Biochemist: The target is subtilisin inhibitor 1 from the grass family, Poaceae: MSTAKTSWPEVVGWPAAQAVTQVGTDRPDVAIEVLPSGTSVAPGFNRERVRVFFDGTGSVAATPVVG

The starting binder is an antibody Fv: VH: QVQLVQSGAEVKKPGASVKVSCKASGYTDTLHYDHWVRQAPGQGLEWMGRIYPSKGVTKYAPRLQDRVTMTRDTSTSTVYMELSSLRSEDTAVYYCARLDLIDLMYYWGQGTTVTVSS VL: DVVMTQSPLSLPVTLGQPASISCKSSQSLLESNGNNYLHWFQQRPGQSPRRLIYKASNRDSGVPDRFSGSGSGTDFTLKISRVEAEDVGVYYCMQTLQDTLTFGQGTRLEIK

Structure prediction before any mutation:
């Protein structure tokens, strides 16, 4: 049984741009937002969005997830 | 090779404003995160703030937040730092520093000297 | 407000000898993800700064292996195992906790 990927724990610590590529490859149907860690974001769940937060070194700071 | 080219030296009077530009040479579009840092003569480095040009999201050093504005022009791959109500203490070399989110390297501009004198 | 304190502020060193620079922060730079958001920069005379070490101990690409970083939490150290003439300059620690940056005062390394 196949399910669409909704979480990318493997990209934590990667360069943010590489994580964006991986998410886009795995889920070409989602919009990807790339944001500095700590950025205030609009509330709400979106099944077609993945946010990638990066730290001050440009590395992915937290697991990207659909929502 | 990425090079950041900053606008030229400025001489300003107290109370004026200055706007310094920083443009990437050699390519036009990367995912990046840009900081502005200044250095008064004989002094250390002071962080002024940063901009994430892709979204225009900014954060400024608290000491400067009432006087600094950072903006971008995505069509020309240029970021700007504007400092208003200049004082003699604002005399410094102003650097842009880009964190490229592809290779995680910092690229620094050559610096822009701003002199504030009466 | 994170305060970064370096010592010494002036560091004369004989060529070929080791050098050590301390950086202390007013609050822990260790996040729950296991990373220390403390970085080291070098500024040679007349040049823009360049990053040497990121996240306490990781050397940037192209940085000679005589440079190493260590420490965690509030106490960090930059070491140069054998100082060369090209190492003259000012060294800054910098923190990036919560997407803000604060530099230490700088340590001026000179050949004596």
């Amino acid at each position: 049984m196949s399910t669409a990927k909704t979480s990318w724990p493997e990209v934590v610590g990667w360069p943010a741009a590489q994580a964006v590529t991986q998410v886009g490859t795995d889920r070409p149907d989602v919009a990807i937002e790339v944001l500095p860690s700590g950025t205030s974001v609009a509330p709400g769940f979106n099944r077609e969005r993945v946010r990638v937060f990066f730290d001050g070194t440009g590395s992915v700071a937290a697991t990207p997830v659909v929502g | 090779q990425v090079q950041l080219v900053q606008s030229g030296a400025e001489v300003k009077k107290p109370g004026a404003s200055v706007k310094v530009s920083c443009k990437a040479s050699g390519y036009t579009d990367t995912l990046h995160y840009d900081h502005w840092v200044r250095q008064a003569p004989g002094q250390g480095l002071e962080w002024m703030g940063r901009i994430y040009p892709s979204k225009g999201v900014t954060k400024y050093a608290p000491r400067l937040q009432d006087r600094v504005t950072m903006t971008r022009d995505t069509s020309t791959s240029t970021v700007y730092m504007e400092l208003s109500s200049l004082r003699s203490e604002d005399t410094a070399v102003y650097y842009c520093a880009r964190l490229d989110l592809i290779d995680l390297m910092y690229y620094w501009g050559q610096g822009t000297t701003v002199t504030v004198s009466s | 407000d994170v305060v970064m304190t370096q010592s010494p502020l002036s560091l004369p060193v004989t060529l070929g000898q080791p050098a050590s620079i301390s950086c202390k922060s007013s609050q822990s730079l260790l996040e729950s993800n296991g990373n220390n958001y403390l970085h080291w920069f070098q500024q040679r005379p007349g040049q823009s700064p360049r990053r040497l070490i990121y996240k306490a101990s990781n050397r940037d690409s192209g940085v000679p292996d005589r440079f190493s970083g260590s420490g965690s939490g509030t106490d960090f150290t930059l070491k140069i195992s054998r100082v060369e003439a090209e190492d003259v300059g000012v060294y800054y620690c910098m923190q990036t906790l919560q997407d803000t940056l604060t530099f230490g005062q700088g340590t001026r390394l000179e050949i004596k």

Where do they meet?

Structural biologist: All structures and outcomes here are computed, not measured. H: and L: mark heavy and light chain residues, numbered sequentially along each chain; target residues have no prefix.

The heavy chain covers a hydrophobic patch of Val34, Pro36 and Phe54, and its CDR-H3 loop reaches Pro15 and Ala17 at the start of a helix. The light chain meets the turn formed by Asp55, Gly56 and Thr57. Each step alters the best design so far, the parent.

Biochemist: What does glutamate in place of H:Leu99 do?

Structural biologist: It is predicted to be very harmful. This CDR-H3 leucine rests against Thr57, and the variant has no reliable bound structure. Burying a charge there is probably costly.

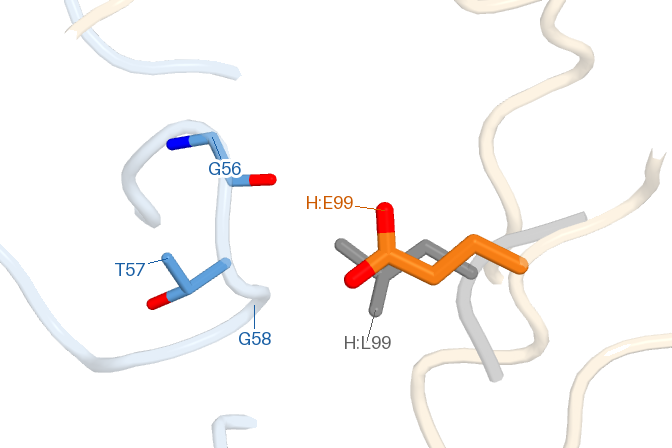
Glutamate (orange) in place of H:Leu99 (gray), with target residues Gly56, Thr57 and Gly58 in blue. In every panel, a dashed line is a polar contact in that particular model; a bond that most other predictions lack is treated as absent in the text.

Biochemist: And phenylalanine in place of H:Tyr52, isoleucine in place of H:Val57 and glutamate in place of H:Ile102?

Structural biologist: That scores far above the parent and replaces it. In CDR-H2, H:Phe52 gives up a hydrogen bond to the Val34 backbone but still covers the hydrophobic patch, while H:Ile57 grazes Leu35, Pro36 and Thr39. In CDR-H3, H:Glu102 stays against Ala17 and adds a backbone hydrogen bond to Gln18, and H:Leu101 gains one to Ala16. No single change can take the credit.

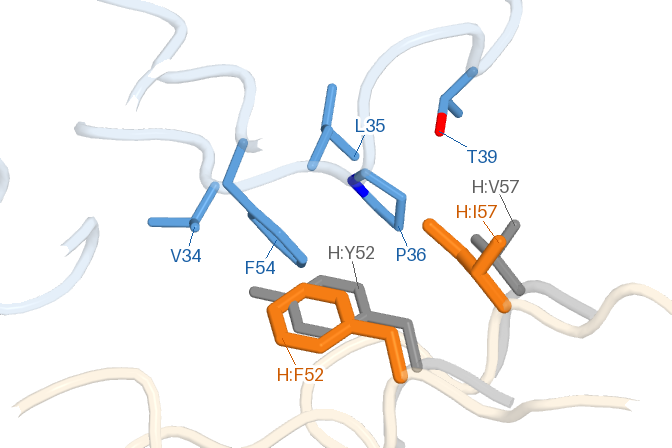
Phenylalanine in place of H:Tyr52 and isoleucine in place of H:Val57, near Val34, Pro36 and Phe54.

Biochemist: What about valine in place of H:Leu31, tyrosine in place of H:Phe52 and aspartate in place of H:Leu99?

Structural biologist: Together they are predicted to be very harmful. The Fv cannot be placed with confidence. H:Leu31 in CDR-H1 normally meets Val34, but I suspect mainly the acid beside Thr57, given the earlier glutamate.

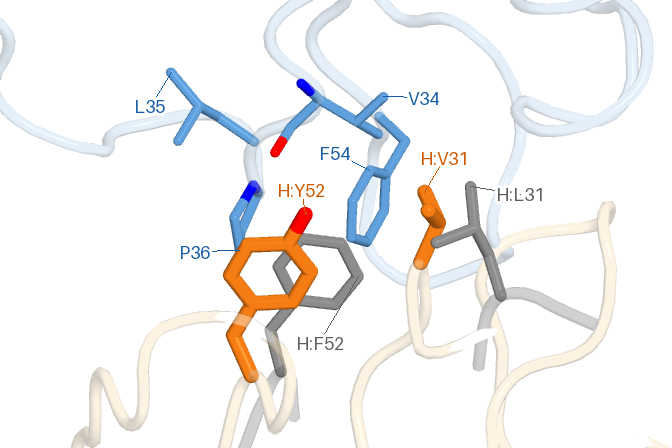
Tyrosine in place of H:Phe52 and valine in place of H:Leu31, overlaid on the parent's pose near Val34 and Phe54.

Biochemist: Glutamate in place of H:Lys55?

Structural biologist: It scores below the parent. This CDR-H2 lysine brushes Glu33 and Val34, whereas glutamate brushes Val34 and Leu35. Repulsion from Glu33 may contribute.

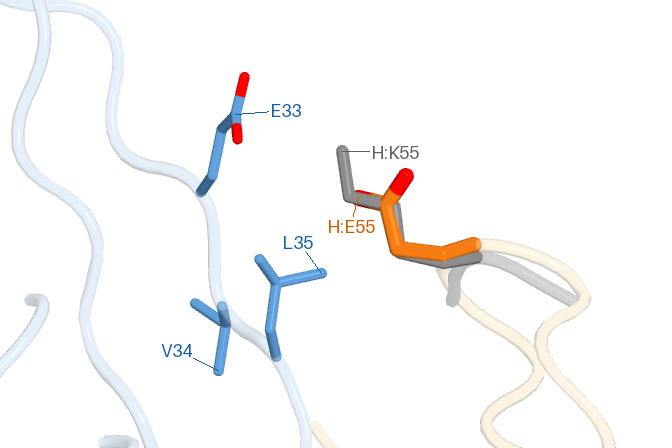
Glutamate in place of H:Lys55, beside Glu33, Val34 and Leu35.

Biochemist: Tryptophan in place of H:Phe52, tyrosine in place of H:Leu101 and asparagine in place of H:Glu102?

Structural biologist: This step scores far below the parent, yielding no trustworthy complex. H:Leu101 fits among Ala16, Phe54 and Gly58, and H:Phe52 also meets Phe54, so larger rings may crowd the site.

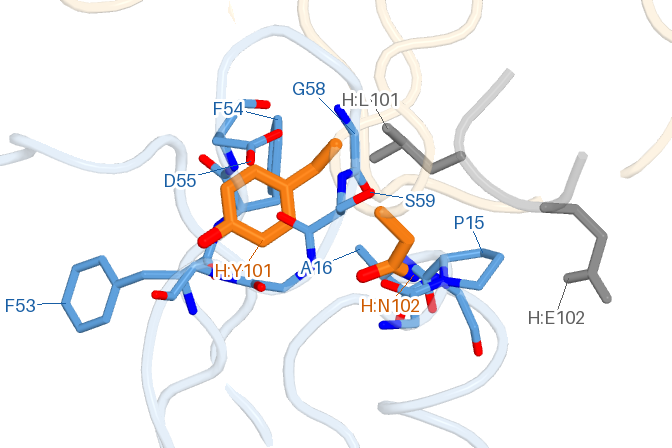
Tyrosine in place of H:Leu101 and asparagine in place of H:Glu102, overlaid on the parent's pose near Ala16, Ala17 and Phe54.

Biochemist: How about leucine in place of H:Ile57, proline in place of H:Leu99 and phenylalanine in place of L:Tyr37?

Structural biologist: They are predicted to be very harmful, and the binding geometry becomes uncertain. Phenylalanine lacks the hydroxyl that L:Tyr37 offers Asp55, and proline could distort CDR-H3 near Thr57.

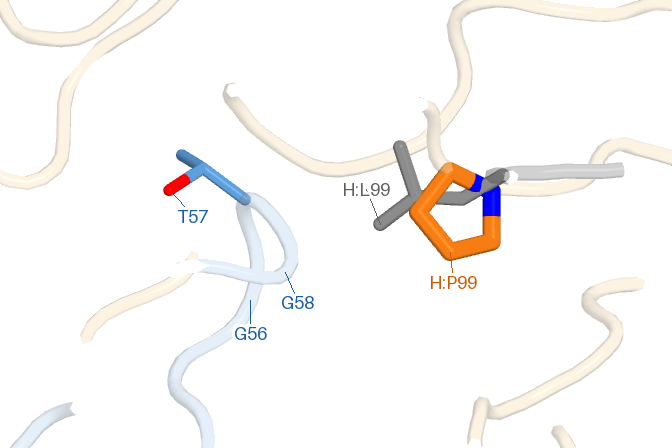
Proline in place of H:Leu99, overlaid on the parent's pose near Gly56, Thr57 and Gly58.

Biochemist: Valines in place of H:Leu31 and H:Tyr33, with phenylalanine in place of H:Leu99?

Structural biologist: The variant scores far below the parent. The short CDR-H1 valines lose Val34 and Pro36 and hardly reach Phe54. H:Phe99 lies against Thr57 and Gly58, but the Fv shifts and H:Leu101 loses its backbone bonds to Ala16 and Ala17.

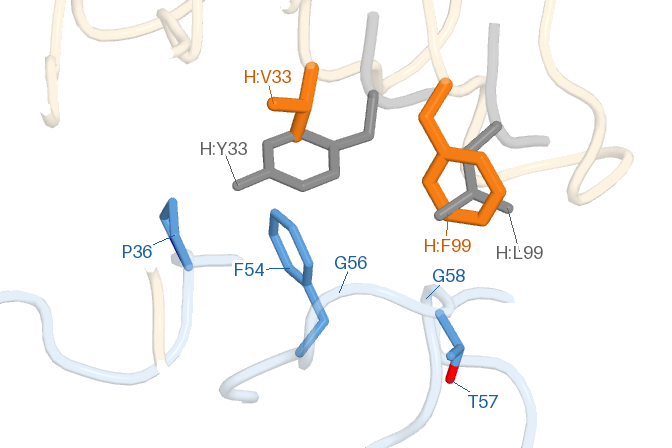
Phenylalanine in place of H:Leu99 and valine in place of H:Tyr33, near Pro36, Phe54 and Thr57.

Biochemist: What of glutamates in place of H:Ser54, H:Lys55 and H:Met105?

Structural biologist: The set is predicted to be helpful and is carried forward. H:Glu54 in CDR-H2 and H:Glu105 in CDR-H3, like their predecessors, make no lasting target contact, though L:Lys55 in CDR-L2 gains a hydrogen bond to Thr57. H:Glu55 again grazes Val34 and Leu35. Since it scores lower alone, the benefit presumably comes from the others or the combination; the contacts do not say how.

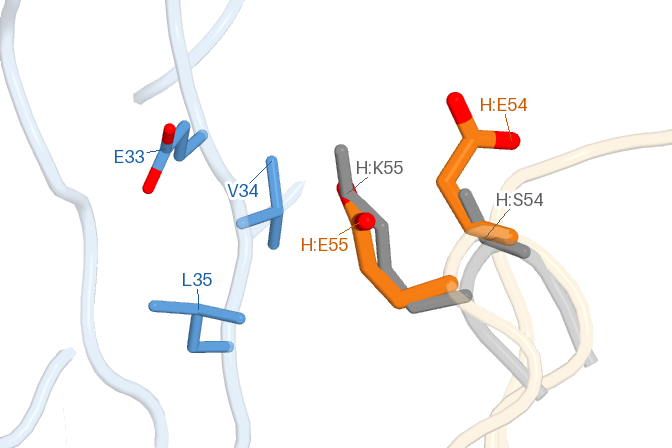
Glutamates in place of H:Lys55 and H:Ser54, near Glu33, Val34 and Leu35.

Biochemist: Glutamate in place of L:Asp99?

Structural biologist: It is predicted to be harmless but no better, so the parent stays. The CDR-L3 aspartate has no stable contact, and the longer acid only just reaches Gly38.

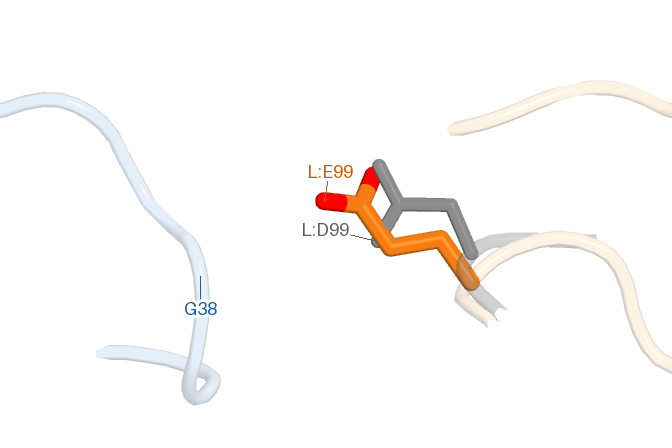
Glutamate in place of L:Asp99, near Gly38.

Biochemist: And alanine in place of H:Glu55?

Structural biologist: That scores about level with the parent and is not kept. The faint contacts with Val34 and Leu35 disappear, suggesting that they contribute little.

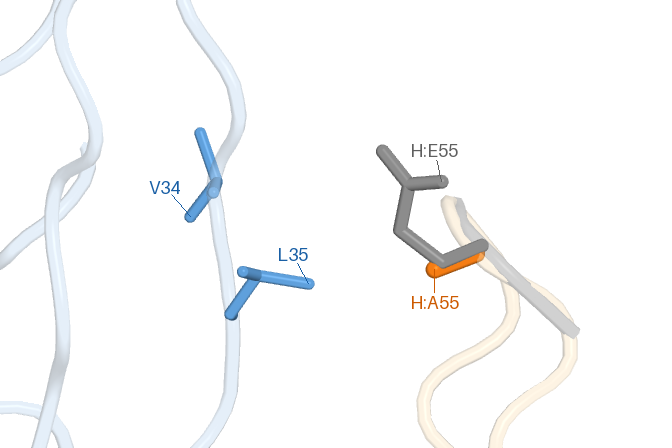
Alanine in place of H:Glu55, near Val34 and Leu35.

Biochemist: Tyrosine in place of H:Leu31, leucine in place of H:Ile57 and aspartate in place of H:Leu101?

Structural biologist: These are predicted to be very harmful, with no dependable bound arrangement. Aspartate would bring charge into the nonpolar niche by Ala16 and Phe54, and tyrosine may not fit where H:Leu31 now meets Ala17 and Val34.

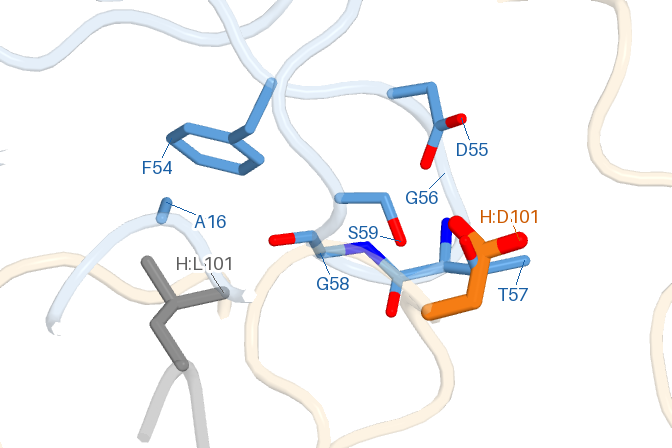
Aspartate in place of H:Leu101, overlaid on the parent's pose near Ala16, Phe54 and Gly58.

Biochemist: What does isoleucine in place of L:Tyr37 do?

Structural biologist: It scores far below the parent. The CDR-L1 tyrosine lies against Asp55 and hydrogen-bonds to it, while isoleucine scarcely reaches it. L:Glu31 ends up near Asp55, and L:Lys55 loses its bond to Thr57. The target's acid appears to trade a polar partner for a repulsive neighbour.

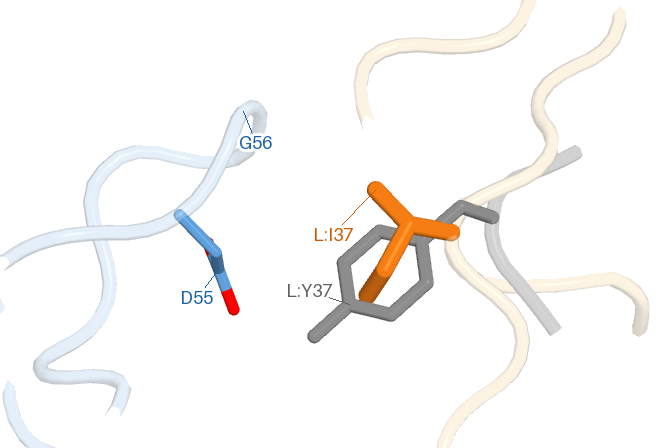
Isoleucine in place of L:Tyr37, beside Asp55 and Gly56.

Biochemist: Valine in place of H:Phe52, histidine in place of H:Glu102 and serine in place of H:Leu104?

Structural biologist: The combination is predicted to be very harmful. Valine retains only Pro36 of the hydrophobic patch, histidine loses the Gln18 bond, and serine merely skims Pro15 and Gly58, where the CDR-H3 leucine sits snugly. New contacts elsewhere apparently cannot compensate.

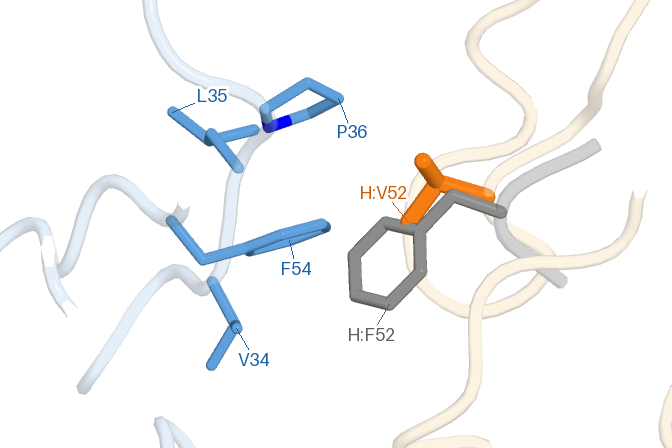
Valine in place of H:Phe52, near Val34, Pro36 and Phe54.

Biochemist: Leucine in place of H:Tyr33?

Structural biologist: This scores above the parent and succeeds it. Tyrosine contacts both Pro36 and Phe54; leucine keeps Phe54, while H:Arg50 in CDR-H2 takes up Pro36. A slimmer hydrophobic side chain may let its neighbours settle better.

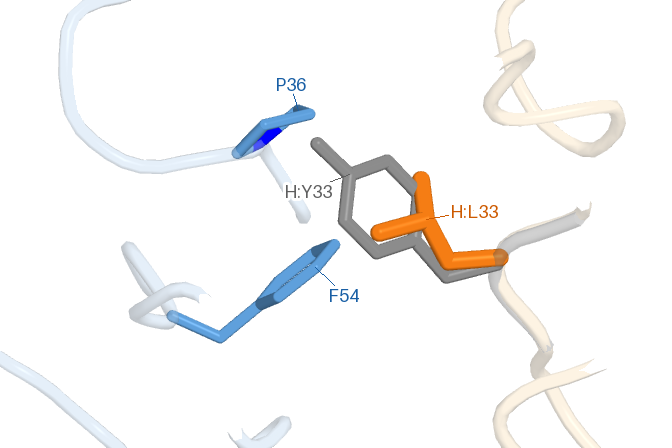
Leucine in place of H:Tyr33, near Pro36 and Phe54.

Biochemist: How about lysine in place of H:Arg50, isoleucine in place of H:Phe52 and serine in place of H:Leu99?

Structural biologist: They score far below the parent. Lysine hardly meets Pro36, isoleucine loses Val34, and serine only brushes Thr57 and Gly58. The Gln18 bond also goes. Thinner packing across the site is a plausible cause.

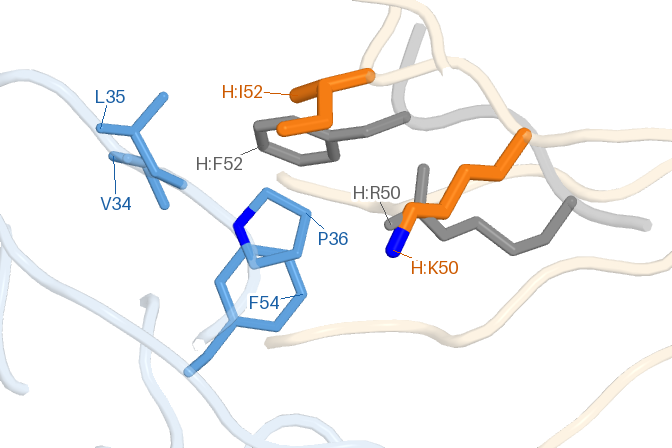
Isoleucine in place of H:Phe52 and lysine in place of H:Arg50, near Val34, Pro36 and Phe54.

Biochemist: Valine in place of H:Ile57, proline in place of H:Glu102 and glycine in place of H:Leu104?

Structural biologist: This step is predicted to be very harmful. Valine settles against Pro36, but glycine abandons Pro15 and Gly58. Proline, which has no backbone NH, loses the Gln18 bond, and H:Leu101 lets go of Ala16. Both CDR-H3 changes could disturb the loop's shape.

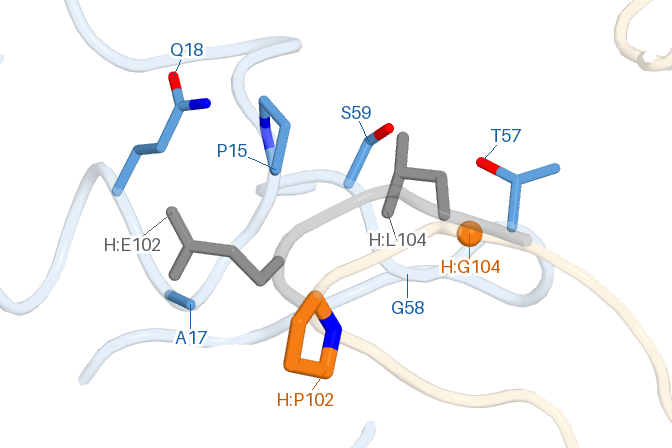
Glycine in place of H:Leu104 and proline in place of H:Glu102, near Pro15, Ala17, Gln18 and Gly58.

Biochemist: And valine in place of H:Ile57, leucine in place of H:Glu102 and methionine in place of H:Glu105?

Structural biologist: They are predicted to be harmless, without a gain, so the parent stands. Valine again meets Pro36, and methionine stays clear of the target. Leucine rests on Ala17 and Gln18, perhaps offsetting the lost hydrogen bond. Neither glutamate seems essential.

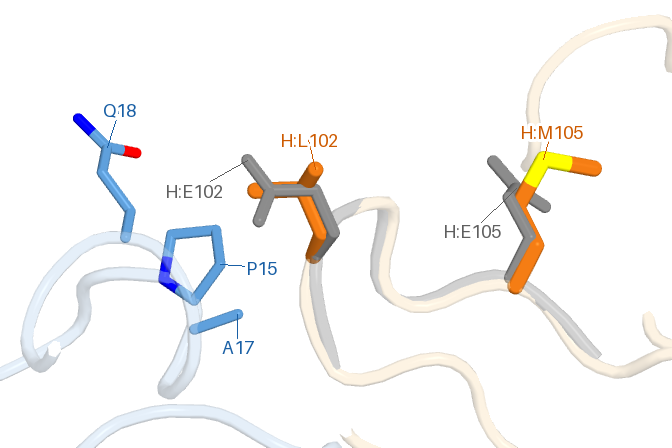
Leucine in place of H:Glu102 and methionine in place of H:Glu105, near Pro15, Ala17 and Gln18.

Biochemist: Tyrosine in place of H:Phe52, isoleucine in place of H:Glu102 and glutamate in place of H:Tyr106?

Structural biologist: That scores far below the parent. Tyrosine restores the Val34 backbone bond, but isoleucine loses the Gln18 bond, and H:Leu101 no longer packs against Ala16. In CDR-H3, H:Glu106 loses a light touch on Gly56. Two changes reverse parts of an earlier helpful step, though the new acid could also matter.

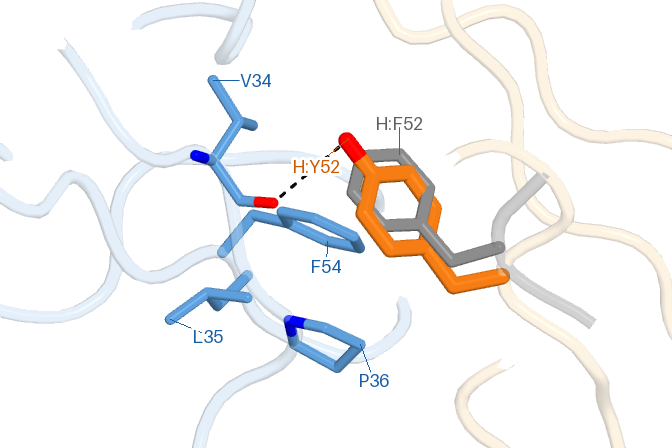
Tyrosine in place of H:Phe52, near Val34, Pro36 and Phe54.

Biochemist: Which design comes out best?

Structural biologist: The one carrying H:Leu33, H:Phe52, H:Glu54, H:Glu55, H:Ile57, H:Glu102 and H:Glu105, with the light chain unchanged. It scores far above the start and has a confidently predicted interface: VH: QVQLVQSGAEVKKPGASVKVSCKASGYTDTLHLDHWVRQAPGQGLEWMGRIFPEEGITKYAPRLQDRVTMTRDTSTSTVYMELSSLRSEDTAVYYCARLDLEDLEYYWGQGTTVTVSS VL: DVVMTQSPLSLPVTLGQPASISCKSSQSLLESNGNNYLHWFQQRPGQSPRRLIYKASNRDSGVPDRFSGSGSGTDFTLKISRVEAEDVGVYYCMQTLQDTLTFGQGTRLEIK

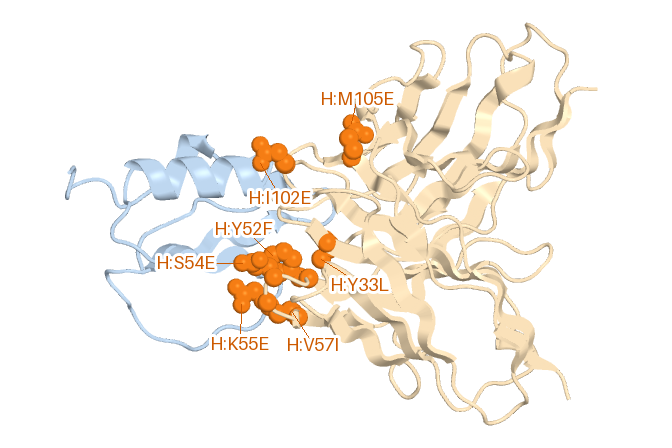
The final complex, with the target pale blue, the binder pale orange and side chains that differ from the start as orange spheres.

Biochemist: So what does this target want from a binder?

Structural biologist: The predictions favor close hydrophobic cover over Val34, Pro36 and Phe54: a ring at H:Phe52, flanked by H:Leu31, H:Leu33 and the long side chain of H:Arg50. They also favor H:Leu99 against Thr57, H:Leu104 against Pro15, and H:Leu101 against Phe54 with its backbone bonded to Ala16 and Ala17. H:102 can hold glutamate or leucine. Asp55 is best served by polar partners, with a hydrogen bond from L:Tyr37 and a salt bridge from L:Lys55.

Single changes argue most clearly against an acid at H:99 and against swapping L:Tyr37 for an aliphatic residue. Combined changes suggest, less certainly, avoiding charge or extra bulk at H:101, smaller side chains at H:52 and H:104, and proline at H:99 or H:102.